Side-chain substitutions in a minibinder against an Enterobacter asburiae SGNH hydrolase domain

An exposed β-strand poses two chemical problems for a binder. Its backbone amides and carbonyls need hydrogen-bond partners, and the nonpolar side chains around it need a complementary surface to replace water. The site on this SGNH hydrolase domain-containing protein from Enterobacter asburiae offered such a strand, flanked by helices and loops. None of the binders was made or assayed, and all structures and outcomes were computed.

Target sequence: MIYSTKPLDTINRIKRVSPESKIIVIGPVPQWKQNLVAVMLKYWDEFHTYPPKYMDFELDKSMFAWDEALKSGLEPHGVKYISALNEMCNEQGCITRVGDGVKDLSAADWGHLTPASSAYLVDKIKGQLLN

Starting binder, 87 residues: MKKKNIKPVIVILVATDGDENEDLAQVVAELLGKKSIAIIIILFNDDSDIKVVGKTDNSLIIKVNPKDDDGAIKIIEDFLESLAKKQ

Backbone model:
């Protein structure tokens, strides 16, 4: 699915029941082609060095197209869109860790943020959430 | 207490099929619930039923299948009405 109007339908219904509310959408987070631990081990095996903090190795790049489709589909309809990918990724790829331990990996599996990376993301976007 | 100046903030977290963003939702709810009424909607694309993940005096976290959002709307309405009645 590259683009979907299903979030917009839900958003419009929410606006009708709570017209004074501020509506914010946080887009999808980085996703990897397999569990991030396995991706990092595969990187080490292939390149013989510790994986970089940001990388695109085994990254599911289709999420970037989905993120752009959501932003372009939702923002014209009065929705504040926050791209998690924009905050967690750069030209080298997406963040793999927010600290030095296994619990500090950015994902617990192929696409769910760890508690540590969830806190990291919210700290990066808190200004957009509060304003 | 009177809540005459609190506007709800509704945050929608877009997830893929089978994804679960409860940790992210909890951190967002804690941040926003300090200053406002926060409703966090985890929007995912599978056939799971709507689920209330968490509820406090200032926040609600629900998981919603976009194919059946009528239940989500009802839960949100009830939550907002319950807050108004506490005055």
């Amino acid at each position: 699915m590259i683009y979907s109007t299903k979030p917009l339908d839900t958003i419009n219904r929410i606006k009708r029941v709570s017209p004074e509310s501020k509506i914010i959408v946080i887009g999808p987070v980085p996703q990897w082609k397999q569990n991030l631990v396995a991706v990092m081990l595969k990187y080490w095996d292939e390149f013989h060095t510790y994986p970089p903090k940001y990388m695109d190795f085994e990254l599911d790049k289709s999420m970037f197209a989905w993120d752009e489709a959501l932003k372009s589909g939702l923002e014209p309809h009065g929705v504040k869109y926050i791209s998690a990918l924009n905050e967690m990724c750069n030209e080298q790829g997406c963040i793999t860790r927010v600290g030095d331990g296994v619990k500090d990996l950015s994902a617990a599996d192929w696409g769910h943020l760890t508690p540590a990376s969830s806190a990291y993301l919210v700290d990066k976007i808190k200004g957009q959430l509060l304003n | 207490m009177k809540k005459k100046n609190i506007k709800p903030v509704i945050v929608i977290l877009v997830a893929t099929d089978g994804d679960e963003n409860e940790d992210l939702a909890q951190v967002v709810a804690e941040l926003l619930g300090k200053k406002s009424i926060a409703i966090i909607i985890i929007l995912f694309n599978d056939d799971s039923d709507i689920k209330v993940v968490g509820k406090t005096d200032n926040s609600l976290i629900i998981k919603v299948n976009p194919k059946d959002d009528d239940g989500a709307i009802k839960i949100i309405e009830d939550f907002l009405e319950s807050l108004a009645k506490k005055q």

In the starting model, the binder's first strand paired with target Lys22, Ile24 and Ile26. Its first helix lay along the target from Pro115 to Leu130, and its second faced target Thr10 to Val17. The loop after the first strand reached target Gln31, Trp66, Trp110 and His112. Each variant was compared with the baseline, the best design up to that point.

1. D23E and V27E were computed to be neutral. Binder Glu23 kept the contact with target Pro115, while Glu27 reached Ser118 and Ala119 as well as Val122. Neither carboxylate found a charged partner, and the wider reach brought no net gain.

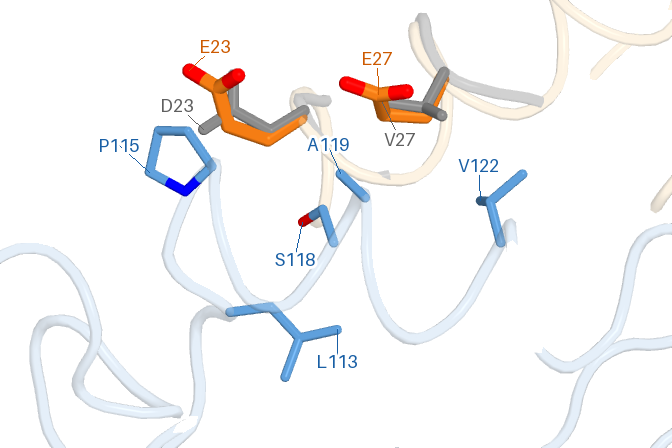
V27E and D23E near target Pro115, Ser118, Ala119 and Val122, with old side chains gray, new ones orange and target residues blue. Dashes in these pictures mark polar contacts in a single prediction; the description keeps to bonds found in a majority of the models.

2. Combining V14I, D19E, V27A and E77K left the computed result essentially unchanged. Binder Ile14 added packing on target Pro7, Val25, Gly27 and Pro28. However, binder Glu19 lost the hydrogen bond to target Gln31, and Lys77 no longer rested on target Val17. Gains and losses may have cancelled.

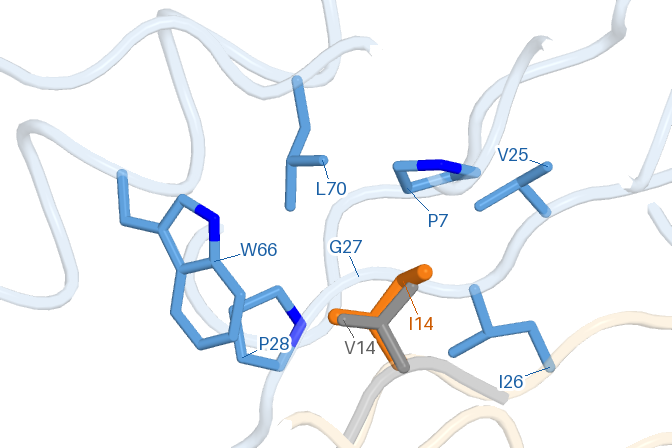
V14I among target Pro7, Val25, Pro28, Trp66 and Leu70.

3. The pair I10D and D23S was computed to be unfavorable. Binder Ile10 had packed on target Ile14 and Ser21 and paired with the backbone of Lys22 and Ile24; aspartate only grazed Lys22, and the binder shifted. Binder Ser23 exchanged packing on target Pro115 for a hydrogen bond to Ser118. The likelier cost was placing a carboxylate, which is expensive to desolvate, in a nonpolar site.

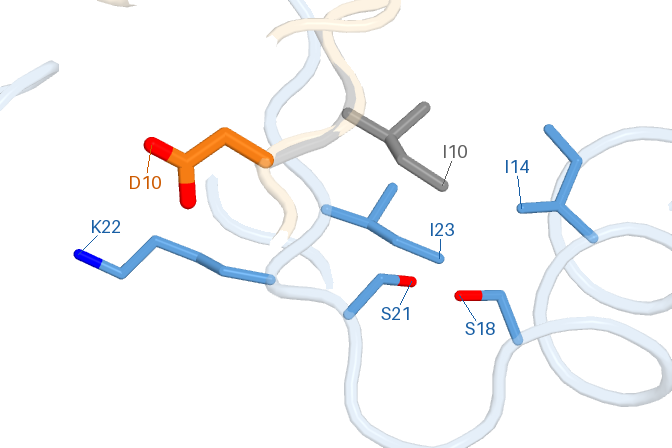
I10D beside target Ile14, Ser21 and Lys22.

4. With V27I and V28F, the computed effect was negligible. Binder Phe28 extended a lone contact with target Leu129 to include Ile26, Val122 and Ile125, and binder Ile27 added target Ser118 and Ala119. Meanwhile binder Ile10 left target Ile14, and binder Leu31 left target Leu129, so the extra bulk seemed to redistribute the packing.

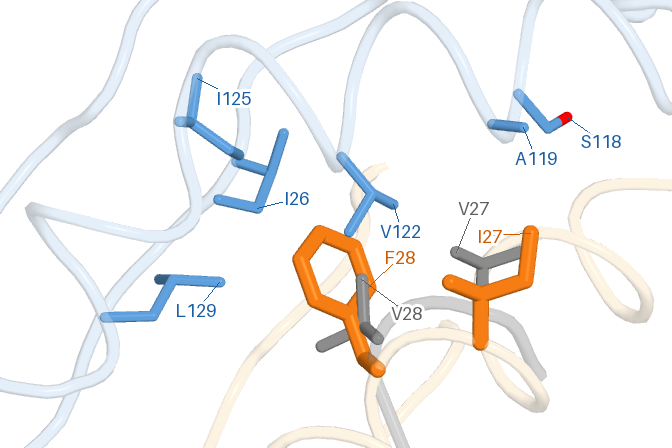
V28F and V27I against target Ile26, Val122, Ile125 and Leu129.

5. Together, V9I, I10R, I12R and D69N were computed to be strongly unfavorable. No reliable binding geometry emerged, so new contacts could not be assigned. Binder Ile10 and Ile12 had packed on target Ile14, Ile11 and Val25 while supplying much of the strand pairing. Two long, charged arginines were plausibly incompatible with that environment, although neither was examined alone.

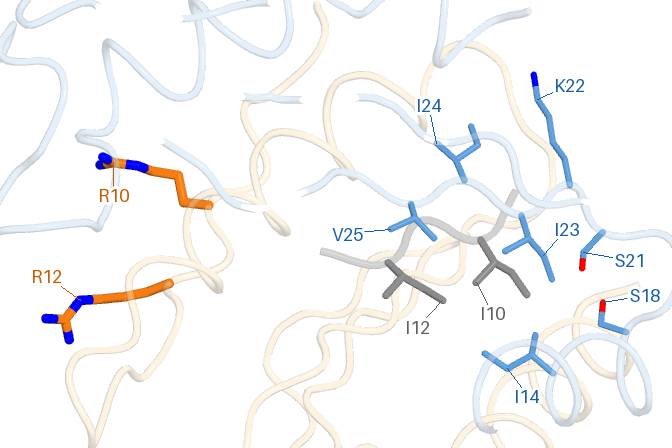
I12R and I10R, overlaid on the earlier design's pose, near target Ile14, Ile24 and Val25.

6. The set P8V, V11I, T16S and D69I gave an unfavorable computed result. Binder positions 8, 11 and 16 kept their partners, with Ser16 still hydrogen-bonded to target Gln31. Binder Ile69 packed on target Thr10 but gave up the aspartate's hydrogen bond to it and salt bridge with Arg13. These contacts alone did not identify the costly substitution.

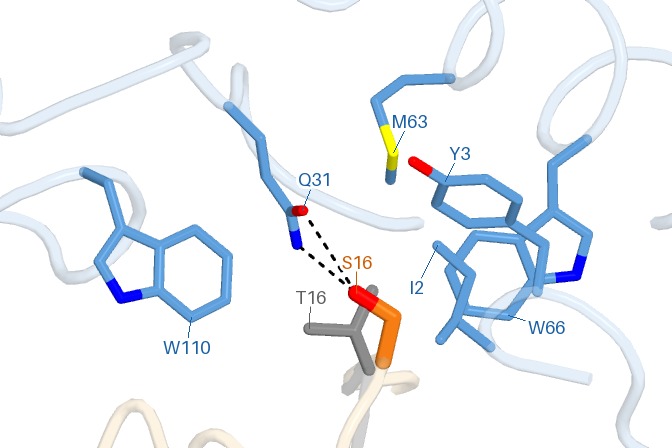
T16S near target Gln31, Met63 and Trp66.

7. P8V and D69I, without the other two substitutions, were computed to be favorable and were carried into the baseline. Binder Val8 retained the contacts with target Ser21 and Lys22, and valine generally suits a strand better than proline. Binder Ile69 again replaced polar interactions with packing on target Thr10, perhaps affordably because binder Asp70 still paired with target Arg13. The two contributions could not be separated, but the comparison placed the penalty in variant 6 on V11I, T16S or both.

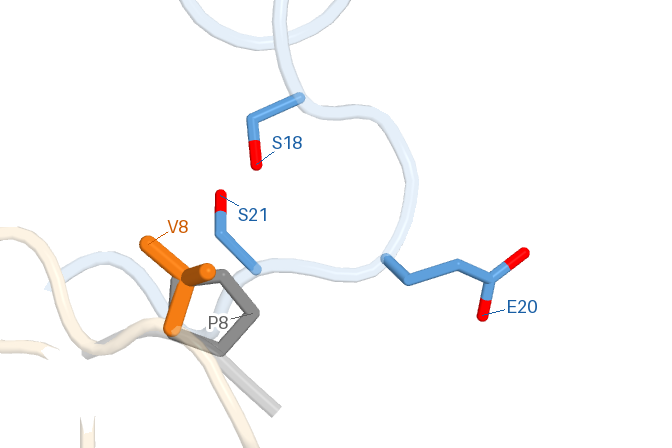
P8V beside target Ser18, Glu20 and Ser21.

8. For V9P, V11I, D23E and N45G, the computed effect was highly unfavorable. Binder Ile11 moved from target Ile26 to Ile14 and Ser21 and took up the pairing with Lys22 and Ile24, while binder Val8 lost its backbone bond. This suggested a slipped strand register, possibly promoted by proline, which has no amide hydrogen. Binder Glu23 stayed on target Pro115, and Gly45 lost only a marginal contact.

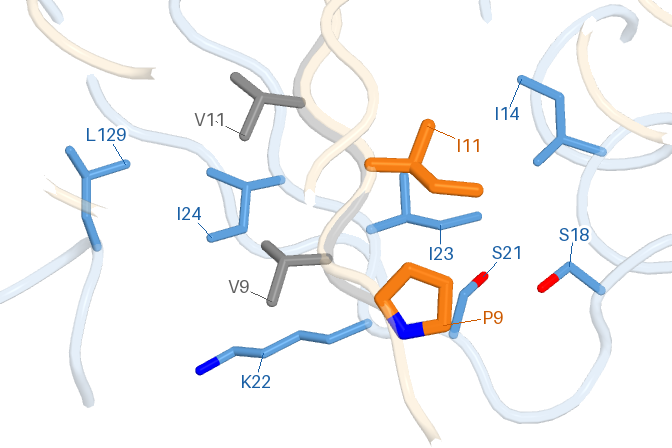
V11I and V9P near target Ile14, Ser21, Lys22 and Ile24.

9. V8A with D70E made no appreciable computed difference. Binder Ala8 kept its pairing with target Lys22 and replaced packing on Ser21 with a backbone hydrogen bond. Binder Glu70 preserved the salt bridge to target Arg13, which apparently accepted either acid.

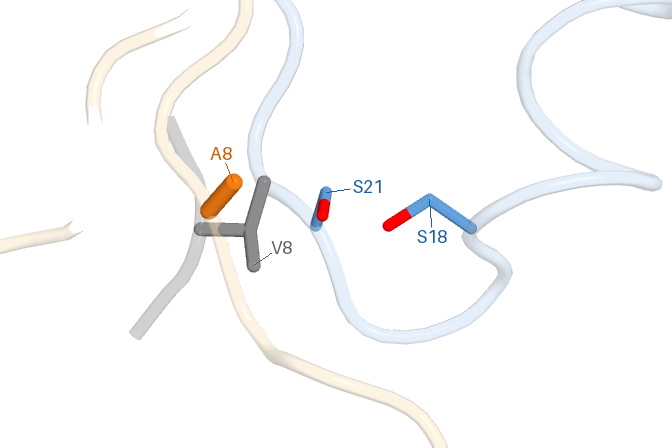
V8A next to target Ser18 and Ser21.

10. The variant carrying D23G, L32F, P66L and I76M was computed to be on a par with the baseline. Binder Phe32 added target Leu130, Met76 packed on target Ile14 and Val17, and Leu66 stayed on target Lys6. Possibly offsetting the gains, binder Gly23 lost target Pro115 and binder Ile41 lost target Ile14.

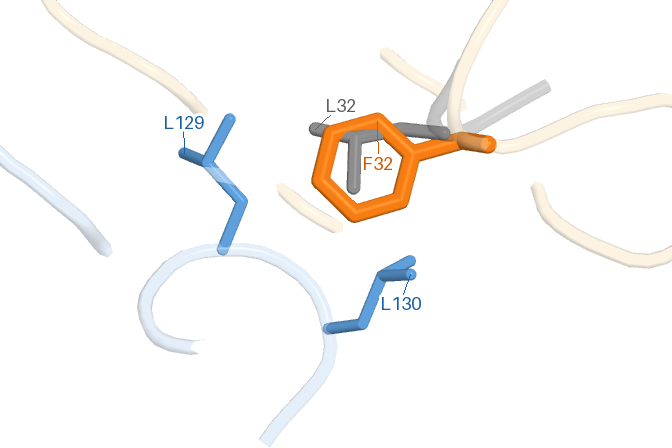
L32F against target Leu129 and Leu130.

11. A large unfavorable effect was computed for V8L, I12T, V27A and L31Y. Binder Thr12 lost the packing on target Ile11 and Val25 and the backbone bond to Ile24. The pose shifted, with binder Leu8 now pairing with target Lys22 and Ile24, and binder Tyr31 losing target Leu129. Since V27A had been tolerated in variant 2, suspicion fell on the others, especially the smaller, polar side chain at position 12.

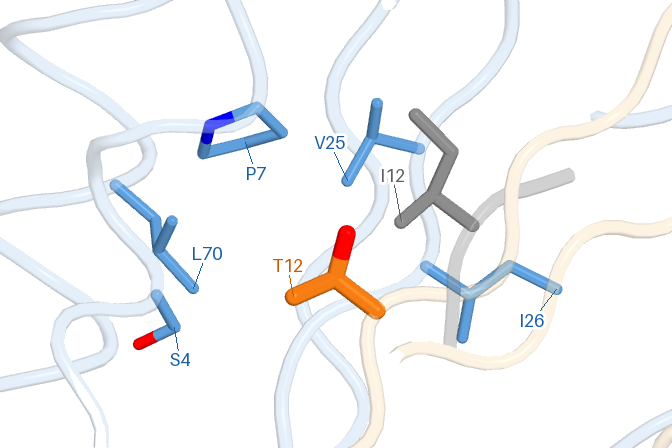
I12T near target Pro7, Val25 and Ile26, with the old binder overlaid on the new pose.

12. V8T, V11R, I73L and E77M were computed to be severely unfavorable. Binder Arg11 left target Ile26, the pose moved, and binder Ile12 and Val14 lost their backbone bonds to that residue. Binder Thr8 made no persistent contact, and Leu73 lost target Ile14 and Val17, although Met77 stayed on the latter. A charge replacing a nonpolar strand contact was a plausible cause.

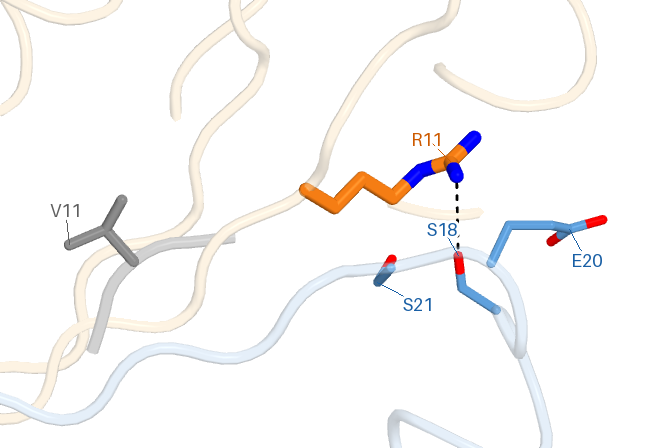
V11R near target Ser18, Glu20 and Ser21, with the old binder overlaid on the new pose.

13. Introducing L13I, T16E, D17E and D23E had a favorable computed effect, and all four entered the baseline. Binder Ile13 stayed on target Ile26, and Glu23 on target Pro115. Binder Glu16 kept target Trp66 but lost the hydrogen bond to Gln31, which binder Glu20 now supplied. Binder Glu17 and Glu20 both packed on target Trp110, and binder Asp19 gained a backbone hydrogen bond to target His112. The loop may have seated better, with glutamate methylenes covering aromatic surfaces, but no substitution could be credited individually.

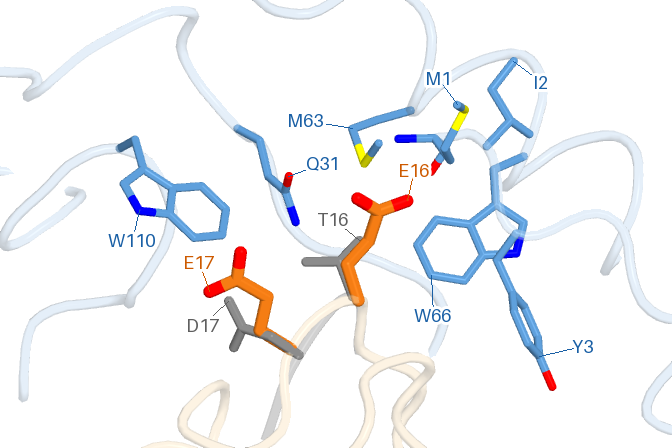
T16E and D17E near target Gln31, Trp66 and Trp110.

14. The combination of V9E, V14M, E16T and L24A was computed to be markedly unfavorable. Binder Ala24 lost the leucine's packing on target Leu121 and its backbone hydrogen bond to Ser118, which may have loosened the first helix. Binder Glu9 lay against target Lys22 without a salt bridge. Binder Met14 traded target Pro28 for Pro7 and Val25, and Thr16 regained target Gln31, but neither rescued the variant.

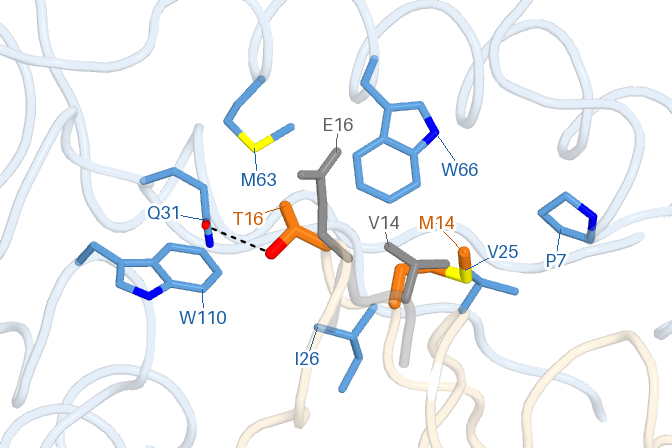
V14M and E16T among target Pro7, Val25, Gln31, Met63 and Trp66.

15. E20L and D46K were computed to be unfavorable. Binder Leu20 packed on target Trp110, Gly111 and His112 but could not hydrogen-bond to Gln31, and binder Asp19 lost its hold on target His112. Binder position 46 had no lasting target contact with either charge, so any effect there was presumably indirect.

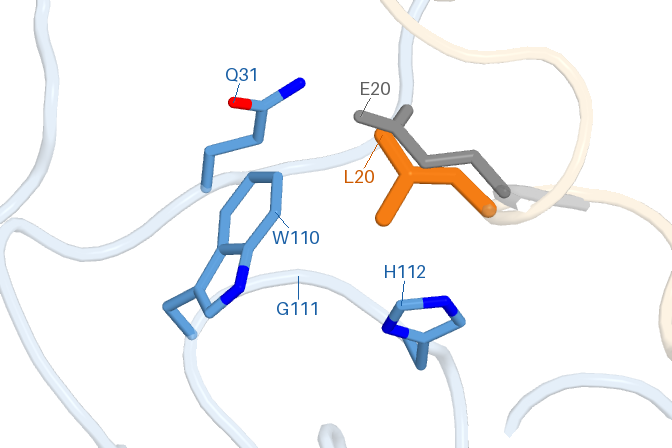
E20L beside target Gln31, Trp110, Gly111 and His112.

16. Pairing V11I with D46K produced a strongly unfavorable computed outcome. Binder Ile11 still packed on target Ile26, and Lys46 remained out of contact. In the loop, binder Glu17 lost target Trp110 and binder Glu20 lost target Gln31. The local contacts did not explain so large a penalty, although every variant containing V11I had fared poorly.

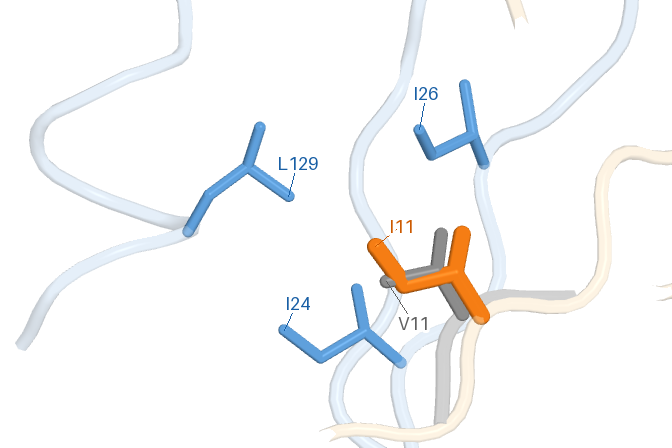
V11I near target Ile24, Ile26 and Leu129.

17. V11T together with L31W was computed to be unfavorable. Binder Thr11 remained on target Ile26, and Trp31 kept the leucine's partners, target Val122, Lys126, Leu129 and Leu130. Loop contacts with target Trp110 and His112 were reduced. Position 11 may have required both the size and the nonpolar character of valine, but the bulky tryptophan could also have been responsible.

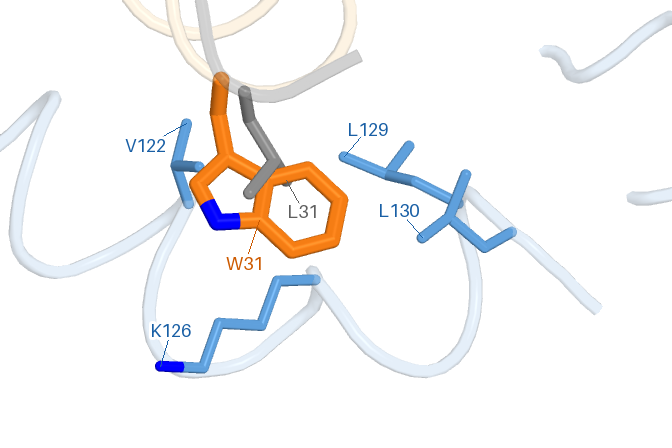
L31W against target Val122, Lys126, Leu129 and Leu130.

18. For V14F and E20L, the computed outcome was about level with the baseline. Binder Phe14 exchanged target Gly27 and Pro28 for Pro7 and Val25 while keeping Trp66 and Leu70. Binder Leu20 again lacked the bond to target Gln31, and binder Glu16 came near the like charge of target Asp60. Either the phenylalanine compensated for E20L, or D46K had caused much of the penalty in variant 15.

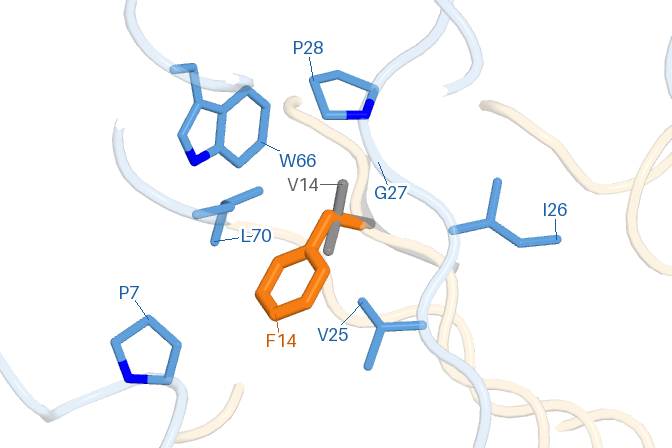
V14F among target Pro7, Val25, Trp66 and Leu70.

The best design overall was variant 13, carrying P8V, L13I, T16E, D17E, D23E and D69I. It was computed to be favorable relative to the start, and its interface was predicted with confidence.

Final binder: MKKKNIKVVIVIIVAEEGDENEELAQVVAELLGKKSIAIIIILFNDDSDIKVVGKTDNSLIIKVNPKDIDGAIKIIEDFLESLAKKQ

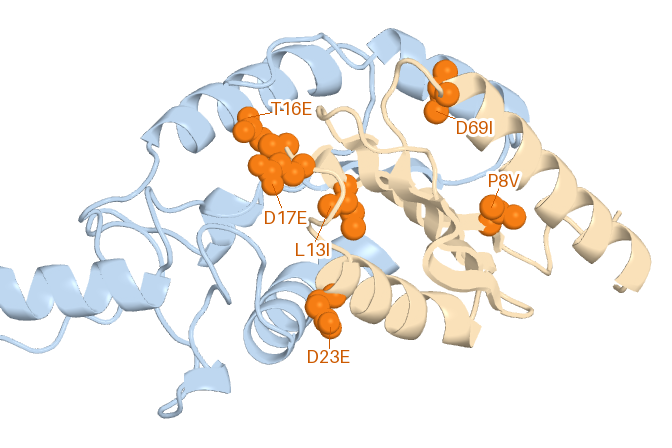
The final complex, with the target pale blue, the binder pale orange and side chains that differ from the start as orange spheres.

The predictions favored a binder strand held in register with target Lys22, Ile24 and Ile26 through binder positions 8, 10, 12 and 14. Its preferred core was nonpolar and β-branched, with isoleucine at 10 and 12 and valine at 11, while position 14 accepted larger hydrophobes against target Trp66 and Leu70. The favored loop used acidic side chains to cover target Trp66 and Trp110 and to hydrogen-bond with Gln31 and His112. On the helices, the models favored leucine at binder positions 24 and 31, facing target Leu121 and Leu129, isoleucine at 69 and 73, and an acid at 70 for target Arg13. Binder positions 23 and 27 were permissive, and added helix bulk gave no predicted gain. The predictions argued against charged or polar residues at binder positions 10 to 12 and, less directly, against isoleucine at 11, proline at 9, alanine at 24 and lysine at 46, all of which appeared only alongside other substitutions.